Substitutions in a minibinder against a bacterial nucleotidyl transferase domain

A leucine on a loop, next to a short run of serines, marks the site on the target, a bacterial polymerase nucleotidyl transferase domain-containing protein. The binder is a helical miniprotein of 92 residues. All structures, gains and losses described here are computed rather than measured.

Target sequence: MTSALALSPKEKLTVATLLKEFVPDKEVWVFGSRAKGTAKPYSDLDLAIIGEEPLPLLVRVGLEEAFSSSLLPWKVDVLDWATTDAVFRDLIQKDHIVIQTPLENIR

Starting binder: HLSRRQRRRKERLIRELAREIRRDAREFDREAREFFYEVVERLRRSDDLRGVLRRARRELRRFVRDLDEEDFARYLAAWVKIIRFVREVLAQ

Folding the sequences together gives this model.
Amino acid sequence: MTSALALSPKEKLTVATLLKEFVPDKEVWVFGSRAKGTAKPYSDLDLAIIGEEPLPLLVRVGLEEAFSSSLLPWKVDVLDWATTDAVFRDLIQKDHIVIQTPLENIR
Amino acid sequence: HLSRRQRRRKERLIRELAREIRRDAREFDREAREFFYEVVERLRRSDDLRGVLRRARRELRRFVRDLDEEDFARYLAAWVKIIRFVREVLAQ
Repeated sequence: MTSALALSPKEKLTVATLLKEFVPDKEVWVFGSRAKGTAKPYSDLDLAIIGEEPLPLLVRVGLEEAFSSSLLPWKVDVLDWATTDAVFRDLIQKDHIVIQTPLENIR
Repeated sequence: HLSRRQRRRKERLIRELAREIRRDAREFDREAREFFYEVVERLRRSDDLRGVLRRARRELRRFVRDLDEEDFARYLAAWVKIIRFVREVLAQ
């Protein structure tokens, strides 16, 4: 378990389980304070859903509602990479941690 | 209030949810099993699905506070199925 994210094992499992359930085909990055190593235990979790096409509205809203209904004690913010401007994308690319790769896990 | 389409969807999906929860609960202790069964029954009886989910979440937090990771993972899996059910019923 890396201390950079400041997530407990149960919190990591919760995030992983929700991402796998609702966006299993997407690469997902953590950015913001948890990626930079400056997070506190109560810090928001900032997630970027990586892709070239905008997420379907039902997927994005559904994921946000799922995190809202989760057992996590802090907020999860979901950013749609495809609709994010280039300046903000550059900032995210400089400091991110990959937490999900797509289920293209044929080995 | 649920629309007619949402109510029909709920009636169909609640049976599948109940089966899934019953299957998961075979490995739960009695208190947790009773909790998850009660949540399914609240969802069956109520049109305020988001309200049921919100109140059940508060109750579930008490159950999971001191669990080891294996039991936590089992209850989490069941809870995620409940979240999925509510989302699918309310989809437009």

The loop leucine, target Leu71, meets binder Leu60 and Phe72. On the binder's third helix, Arg50 pairs with target Glu65, and Leu53 and Arg57 lie against target Ser69. Its fourth helix runs along target residues from Pro9 to Phe22. This design is the first lead, and residues below are the binder's unless assigned to the target.

The first candidate has arginine in place of Leu60, tyrosine in place of Phe72 and aspartate in place of Ile83. Together they are predicted to hurt binding severely. No reliable pose emerges, but Leu60 and Ile83 previously covered target Leu71, Phe22 and Ala66, nonpolar surfaces that probably accommodate charge poorly.

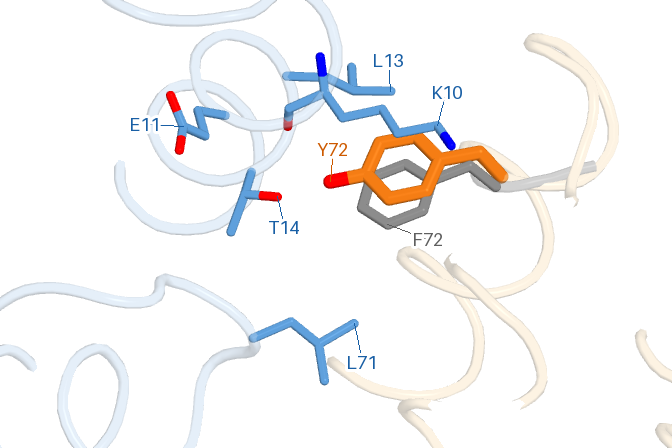
Tyrosine (orange) in place of Phe72 (gray), overlaid on the earlier pose, with target Lys10, Thr14 and Leu71 in blue. In every panel, a dashed line is a polar contact in that particular model; the discussion ignores those that don't recur across predictions.

With glutamate in place of Leu60, asparagine in place of Leu67 and methionine in place of Leu76, the binder is expected to bind far less tightly. Its placement is uncertain. Glutamate may suit target Leu71 poorly, and methionine may disturb the fit of Leu76 against target Leu13, Thr14 and Thr17.

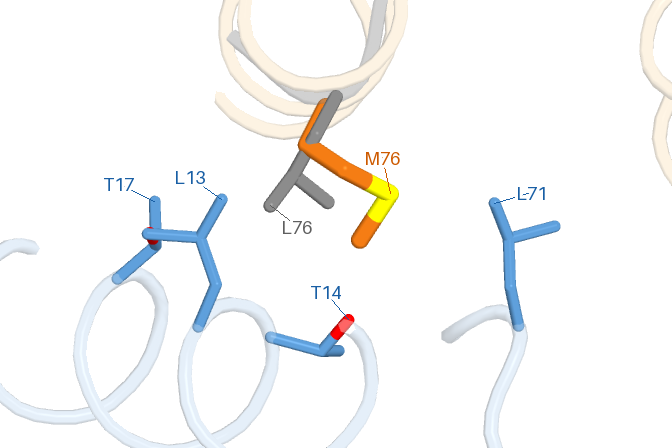
Methionine in place of Leu76, overlaid near target Leu13, Thr14 and Thr17.

A candidate with leucine in place of Glu27, arginine in place of Leu53 and glutamine in place of Arg87 is built from the current lead. It is the stronger predicted binder and becomes the lead, with all three substitutions retained. Arg53 keeps the packing against target Ser69, adding a hydrogen bond to it and a salt bridge to target Glu65. Gln87 stays on target Phe22 and hydrogen bonds to the backbone of target Gly62, while position 27 makes no lasting contact. The new polar bonds plausibly explain the gain, though no substitution is tested alone.

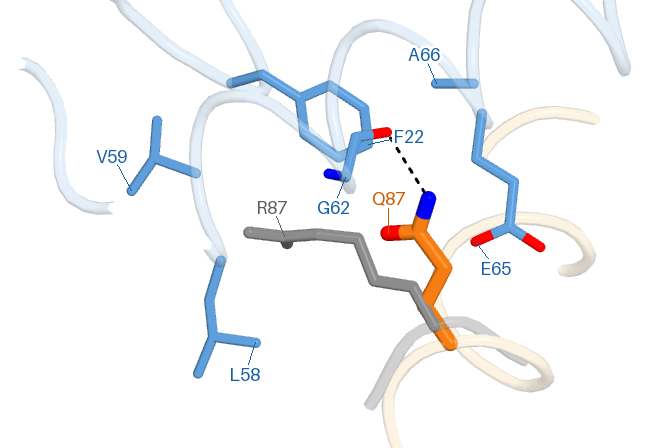
Glutamine in place of Arg87, with target Phe22 and Gly62.

If the lead takes methionine in place of Ala73, proline in place of Val80 and methionine in place of Arg84, predicted binding falls sharply. The complex has no dependable pose. Proline probably distorts the fourth helix, and methionine cannot reproduce the salt bridge from Arg84 to target Glu21.

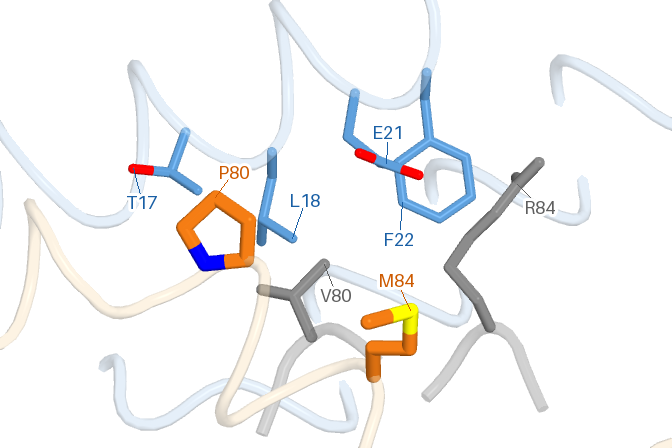
Proline in place of Val80 and methionine in place of Arg84, overlaid near target Glu21 and Phe22.

With leucine in place of Arg53, leucine in place of Arg61 and arginine in place of Gln87, modelled engagement fades. Both leucines keep their packing, but position 53 loses its bonds to target Glu65 and Ser69, and position 61 its hydrogen bond to the backbone of target Leu72. Added packing along the fourth helix apparently fails to compensate.

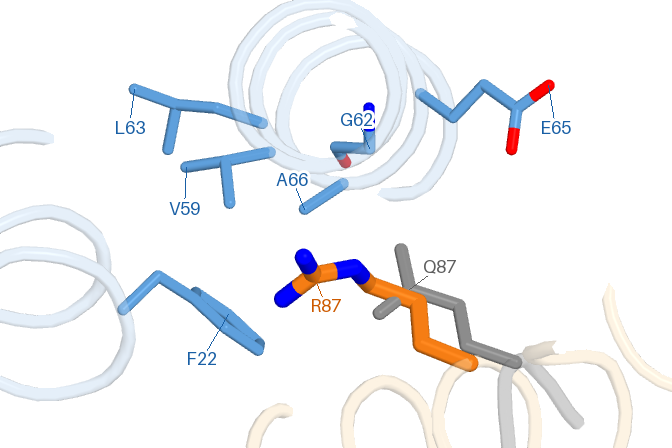
Arginine in place of Gln87, with target Phe22 and Gly62.

Consider histidine in place of Arg61, lysine in place of Phe72 and glutamate in place of Leu76. The combination greatly harms predicted binding. The pose is unresolved, but Phe72 and Leu76 both touch target Leu13 in the lead, and burying charges there is probably costly.

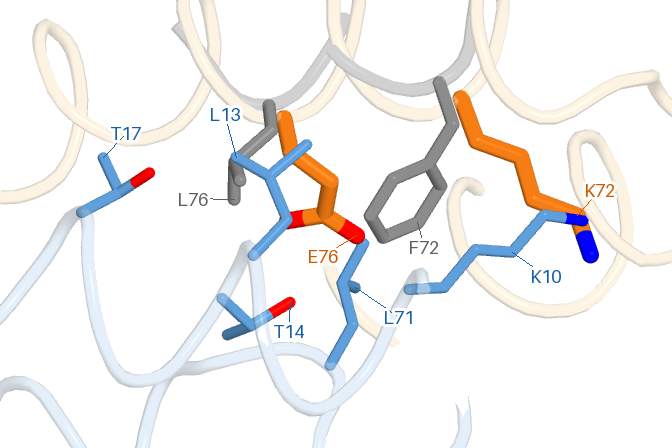
Lysine in place of Phe72 and glutamate in place of Leu76, overlaid near target Lys10, Leu13 and Leu71.

With leucine in place of Arg53, glutamine in place of Leu60 and tyrosine in place of Leu67, the binder is predicted to hold much less tightly. The bonds from Arg53 disappear again, as does the hydrogen bond from Arg61. Gln60 still touches target Leu71, although an amide is presumably a poorer partner for it. In the binder's loop, Tyr67 preserves a backbone hydrogen bond to target Lys10.

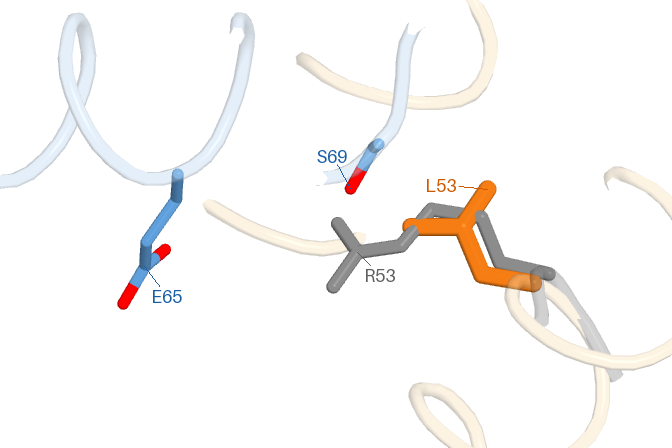
Leucine in place of Arg53, with target Glu65 and Ser69.

The next candidate carries leucine in place of Arg53, tyrosine in place of Phe72 and arginine in place of Gln87. It is a weaker predicted binder than the current lead. Tyr72 trades contact with target Leu13 for a hydrogen bond to target Thr14. Positions 53, 61, 64 and 87 all lose polar bonds, which likely outweighs that addition.

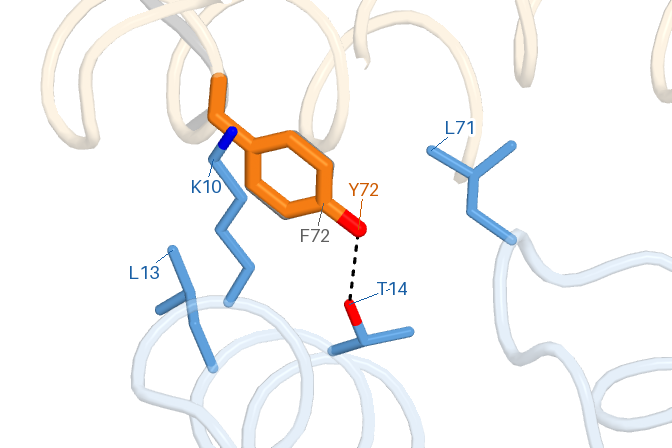
Tyrosine in place of Phe72, with target Lys10, Leu13, Thr14 and Leu71.

If the binder receives tyrosine in place of Arg57, isoleucine in place of Asp68 and phenylalanine in place of Arg84, computed binding drops steeply. No clear pose results. The lead's arginines bond to the backbone of target Ser70 and the carboxylate of target Glu21, roles that aromatic rings may fill poorly.

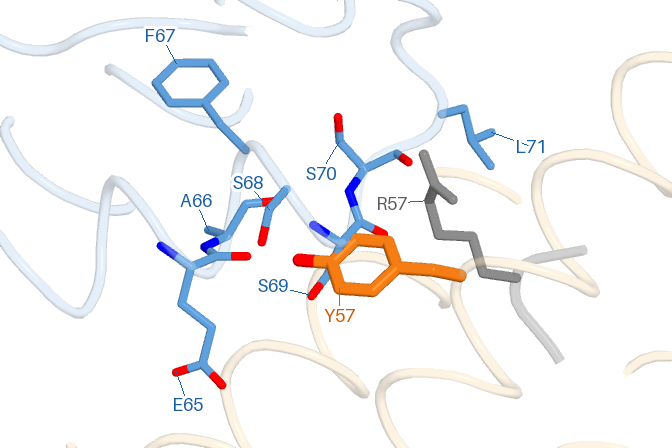
Tyrosine in place of Arg57, overlaid near target Ser69 and Ser70.

Predicted engagement fades markedly with tryptophan in place of Arg57, histidine in place of Leu76 and serine in place of Trp79. The new contacts are uncertain. Serine is probably too short to replace the hydrogen bond from Trp79 to the backbone of target Ser69, and histidine brings polarity beside target Leu13.

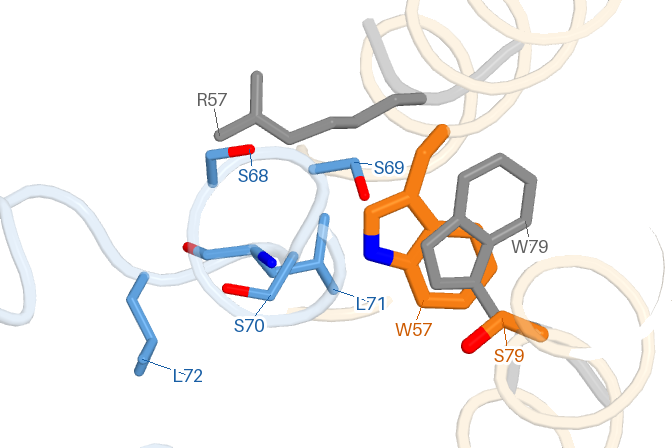
Tryptophan in place of Arg57 and serine in place of Trp79, with target Ser69, Ser70 and Leu71.

Another candidate combines tyrosine in place of Arg57, phenylalanine in place of Leu67 and leucine in place of Phe72. This is expected to hurt binding greatly. Without a trustworthy pose, possible causes are loss of the hydrogen bond to target Ser70 and reduced coverage of target Lys10, Leu13 and Leu71 by the smaller residue at 72.

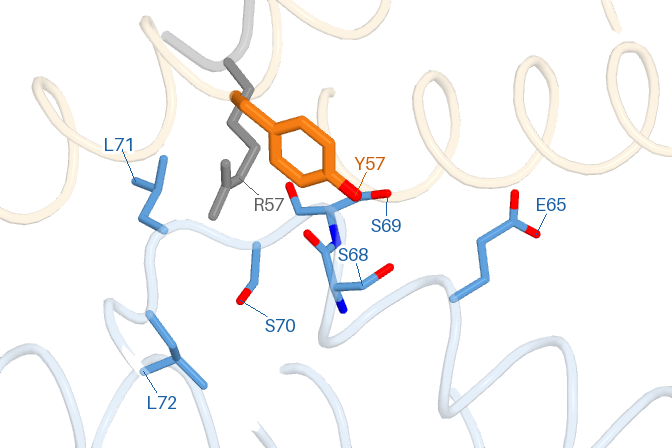
Tyrosine in place of Arg57, overlaid near target Ser69, Ser70 and Leu71.

Given glutamate in place of Arg61, phenylalanine in place of Arg84 and methionine in place of Gln87, the binder is predicted to bind far more loosely. Glu61 only grazes target Leu71 and cannot donate the hydrogen bond to target Leu72. Phe84 loses steady contact with target Glu21 and Phe22, salt bridge included. Met87 reaches target Ala66 but gives up the hydrogen bond to target Gly62.

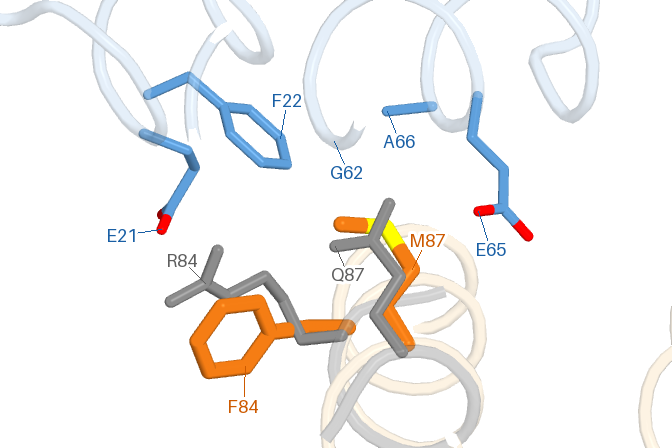
Methionine in place of Gln87 and phenylalanine in place of Arg84, with target Glu21, Phe22 and Gly62.

A candidate with lysine in place of Arg53, tyrosine in place of Asp68 and tryptophan in place of Ile83 derives from the same lead. It is much the weaker predicted binder and cannot be placed reliably. Lysine keeps the charge but has less reach, while tryptophan may be too bulky where Ile83 meets target Ala66 and Ser69.

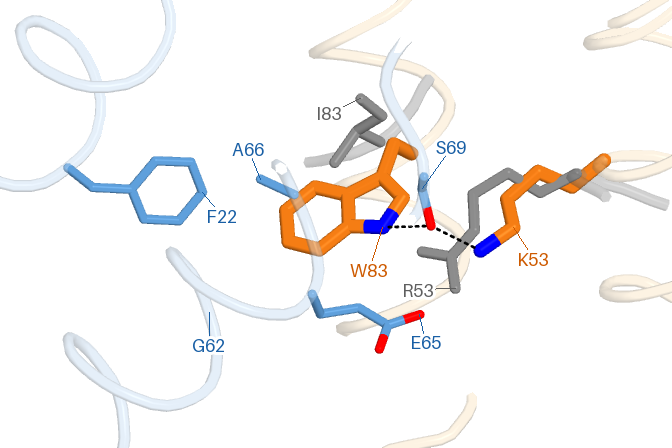
Tryptophan in place of Ile83 and lysine in place of Arg53, with target Glu65, Ala66 and Ser69.

If glycine is put in place of Ala18, threonine in place of Val64 and leucine in place of Glu69, predicted binding goes far down. No settled pose is available to explain this. Glycine may loosen the first helix, and the other substitutions affect positions that touch target Pro9, Lys10 and Leu71.

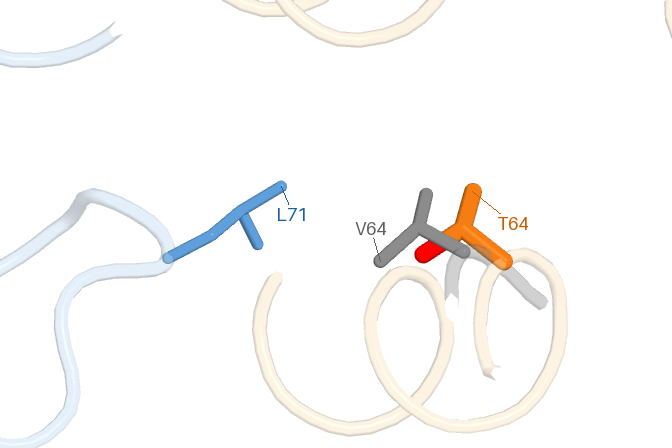
Threonine in place of Val64, overlaid near target Leu71.

With glutamate in place of binder Leu13, leucine in place of Phe63 and threonine in place of Val64, modelled engagement intensifies, and all three pass into the new lead. Like valine, Thr64 rests against target Leu71 and makes a backbone hydrogen bond to target Lys10. Positions 13 and 63 have no steady target contact. Gln87 gains packing on target Gly62 while Arg61 loses its hydrogen bond, so the contacts do not clearly explain the gain. Threonine's presence here suggests that it was not the sole cause of the preceding loss.

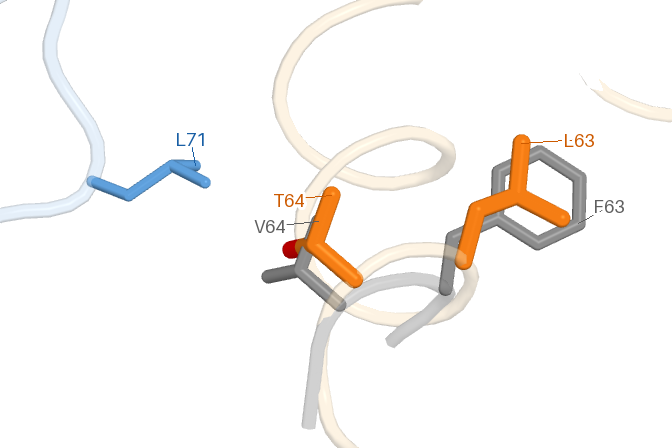
Threonine in place of Val64 and leucine in place of Phe63, with target Leu71.

Consider glutamate in place of Arg53, alanine in place of Val80 and leucine in place of Gln87. Relative to the new lead, they are predicted to hurt binding badly. Glu53 loses the salt bridge, scarcely reaches target Ser69 and is probably repelled by target Glu65. Ala80 still touches target Glu21, while Leu87 packs more widely but forfeits the hydrogen bond to target Gly62.

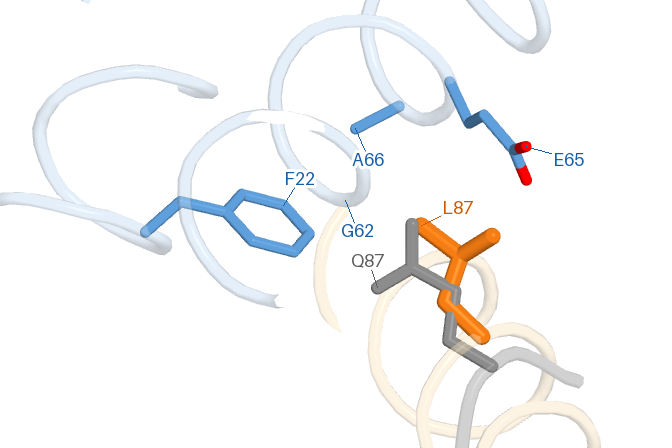
Leucine in place of Gln87, with target Phe22, Gly62, Glu65 and Ala66.

The best design carries Glu13, Leu27, Arg53, Leu63, Thr64 and Gln87, and is predicted to bind far better than the start.

Final binder: HLSRRQRRRKEREIRELAREIRRDARLFDREAREFFYEVVERLRRSDDLRGVRRRARRELRRLTRDLDEEDFARYLAAWVKIIRFVQEVLAQ

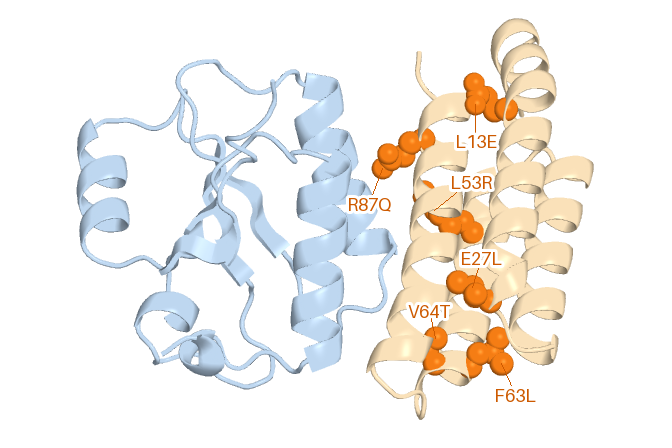
The final complex, with the target pale blue, the binder pale orange and side chains changed from the start as orange spheres.

The predictions favor nonpolar packing supported by specific polar bonds, although each preference is inferred from grouped substitutions. Leu60 and Phe72 cover target Leu71, Leu76 lies on target Leu13, Thr14 and Thr17, and Ile83 fits against target Ala66 and Ser69. Arginines at 50 and 53 pair with target Glu65, and Arg84 with target Glu21. Hydrogen bond donors suit positions 57, 79 and 87, where arginine, tryptophan and glutamine reach the target backbone at Ser70, Ser69 and Gly62, respectively. The predictions disfavor charge at the nonpolar positions, extra bulk at 83, proline within the fourth helix, an acid facing target Glu65, and trading polar bonds for additional packing.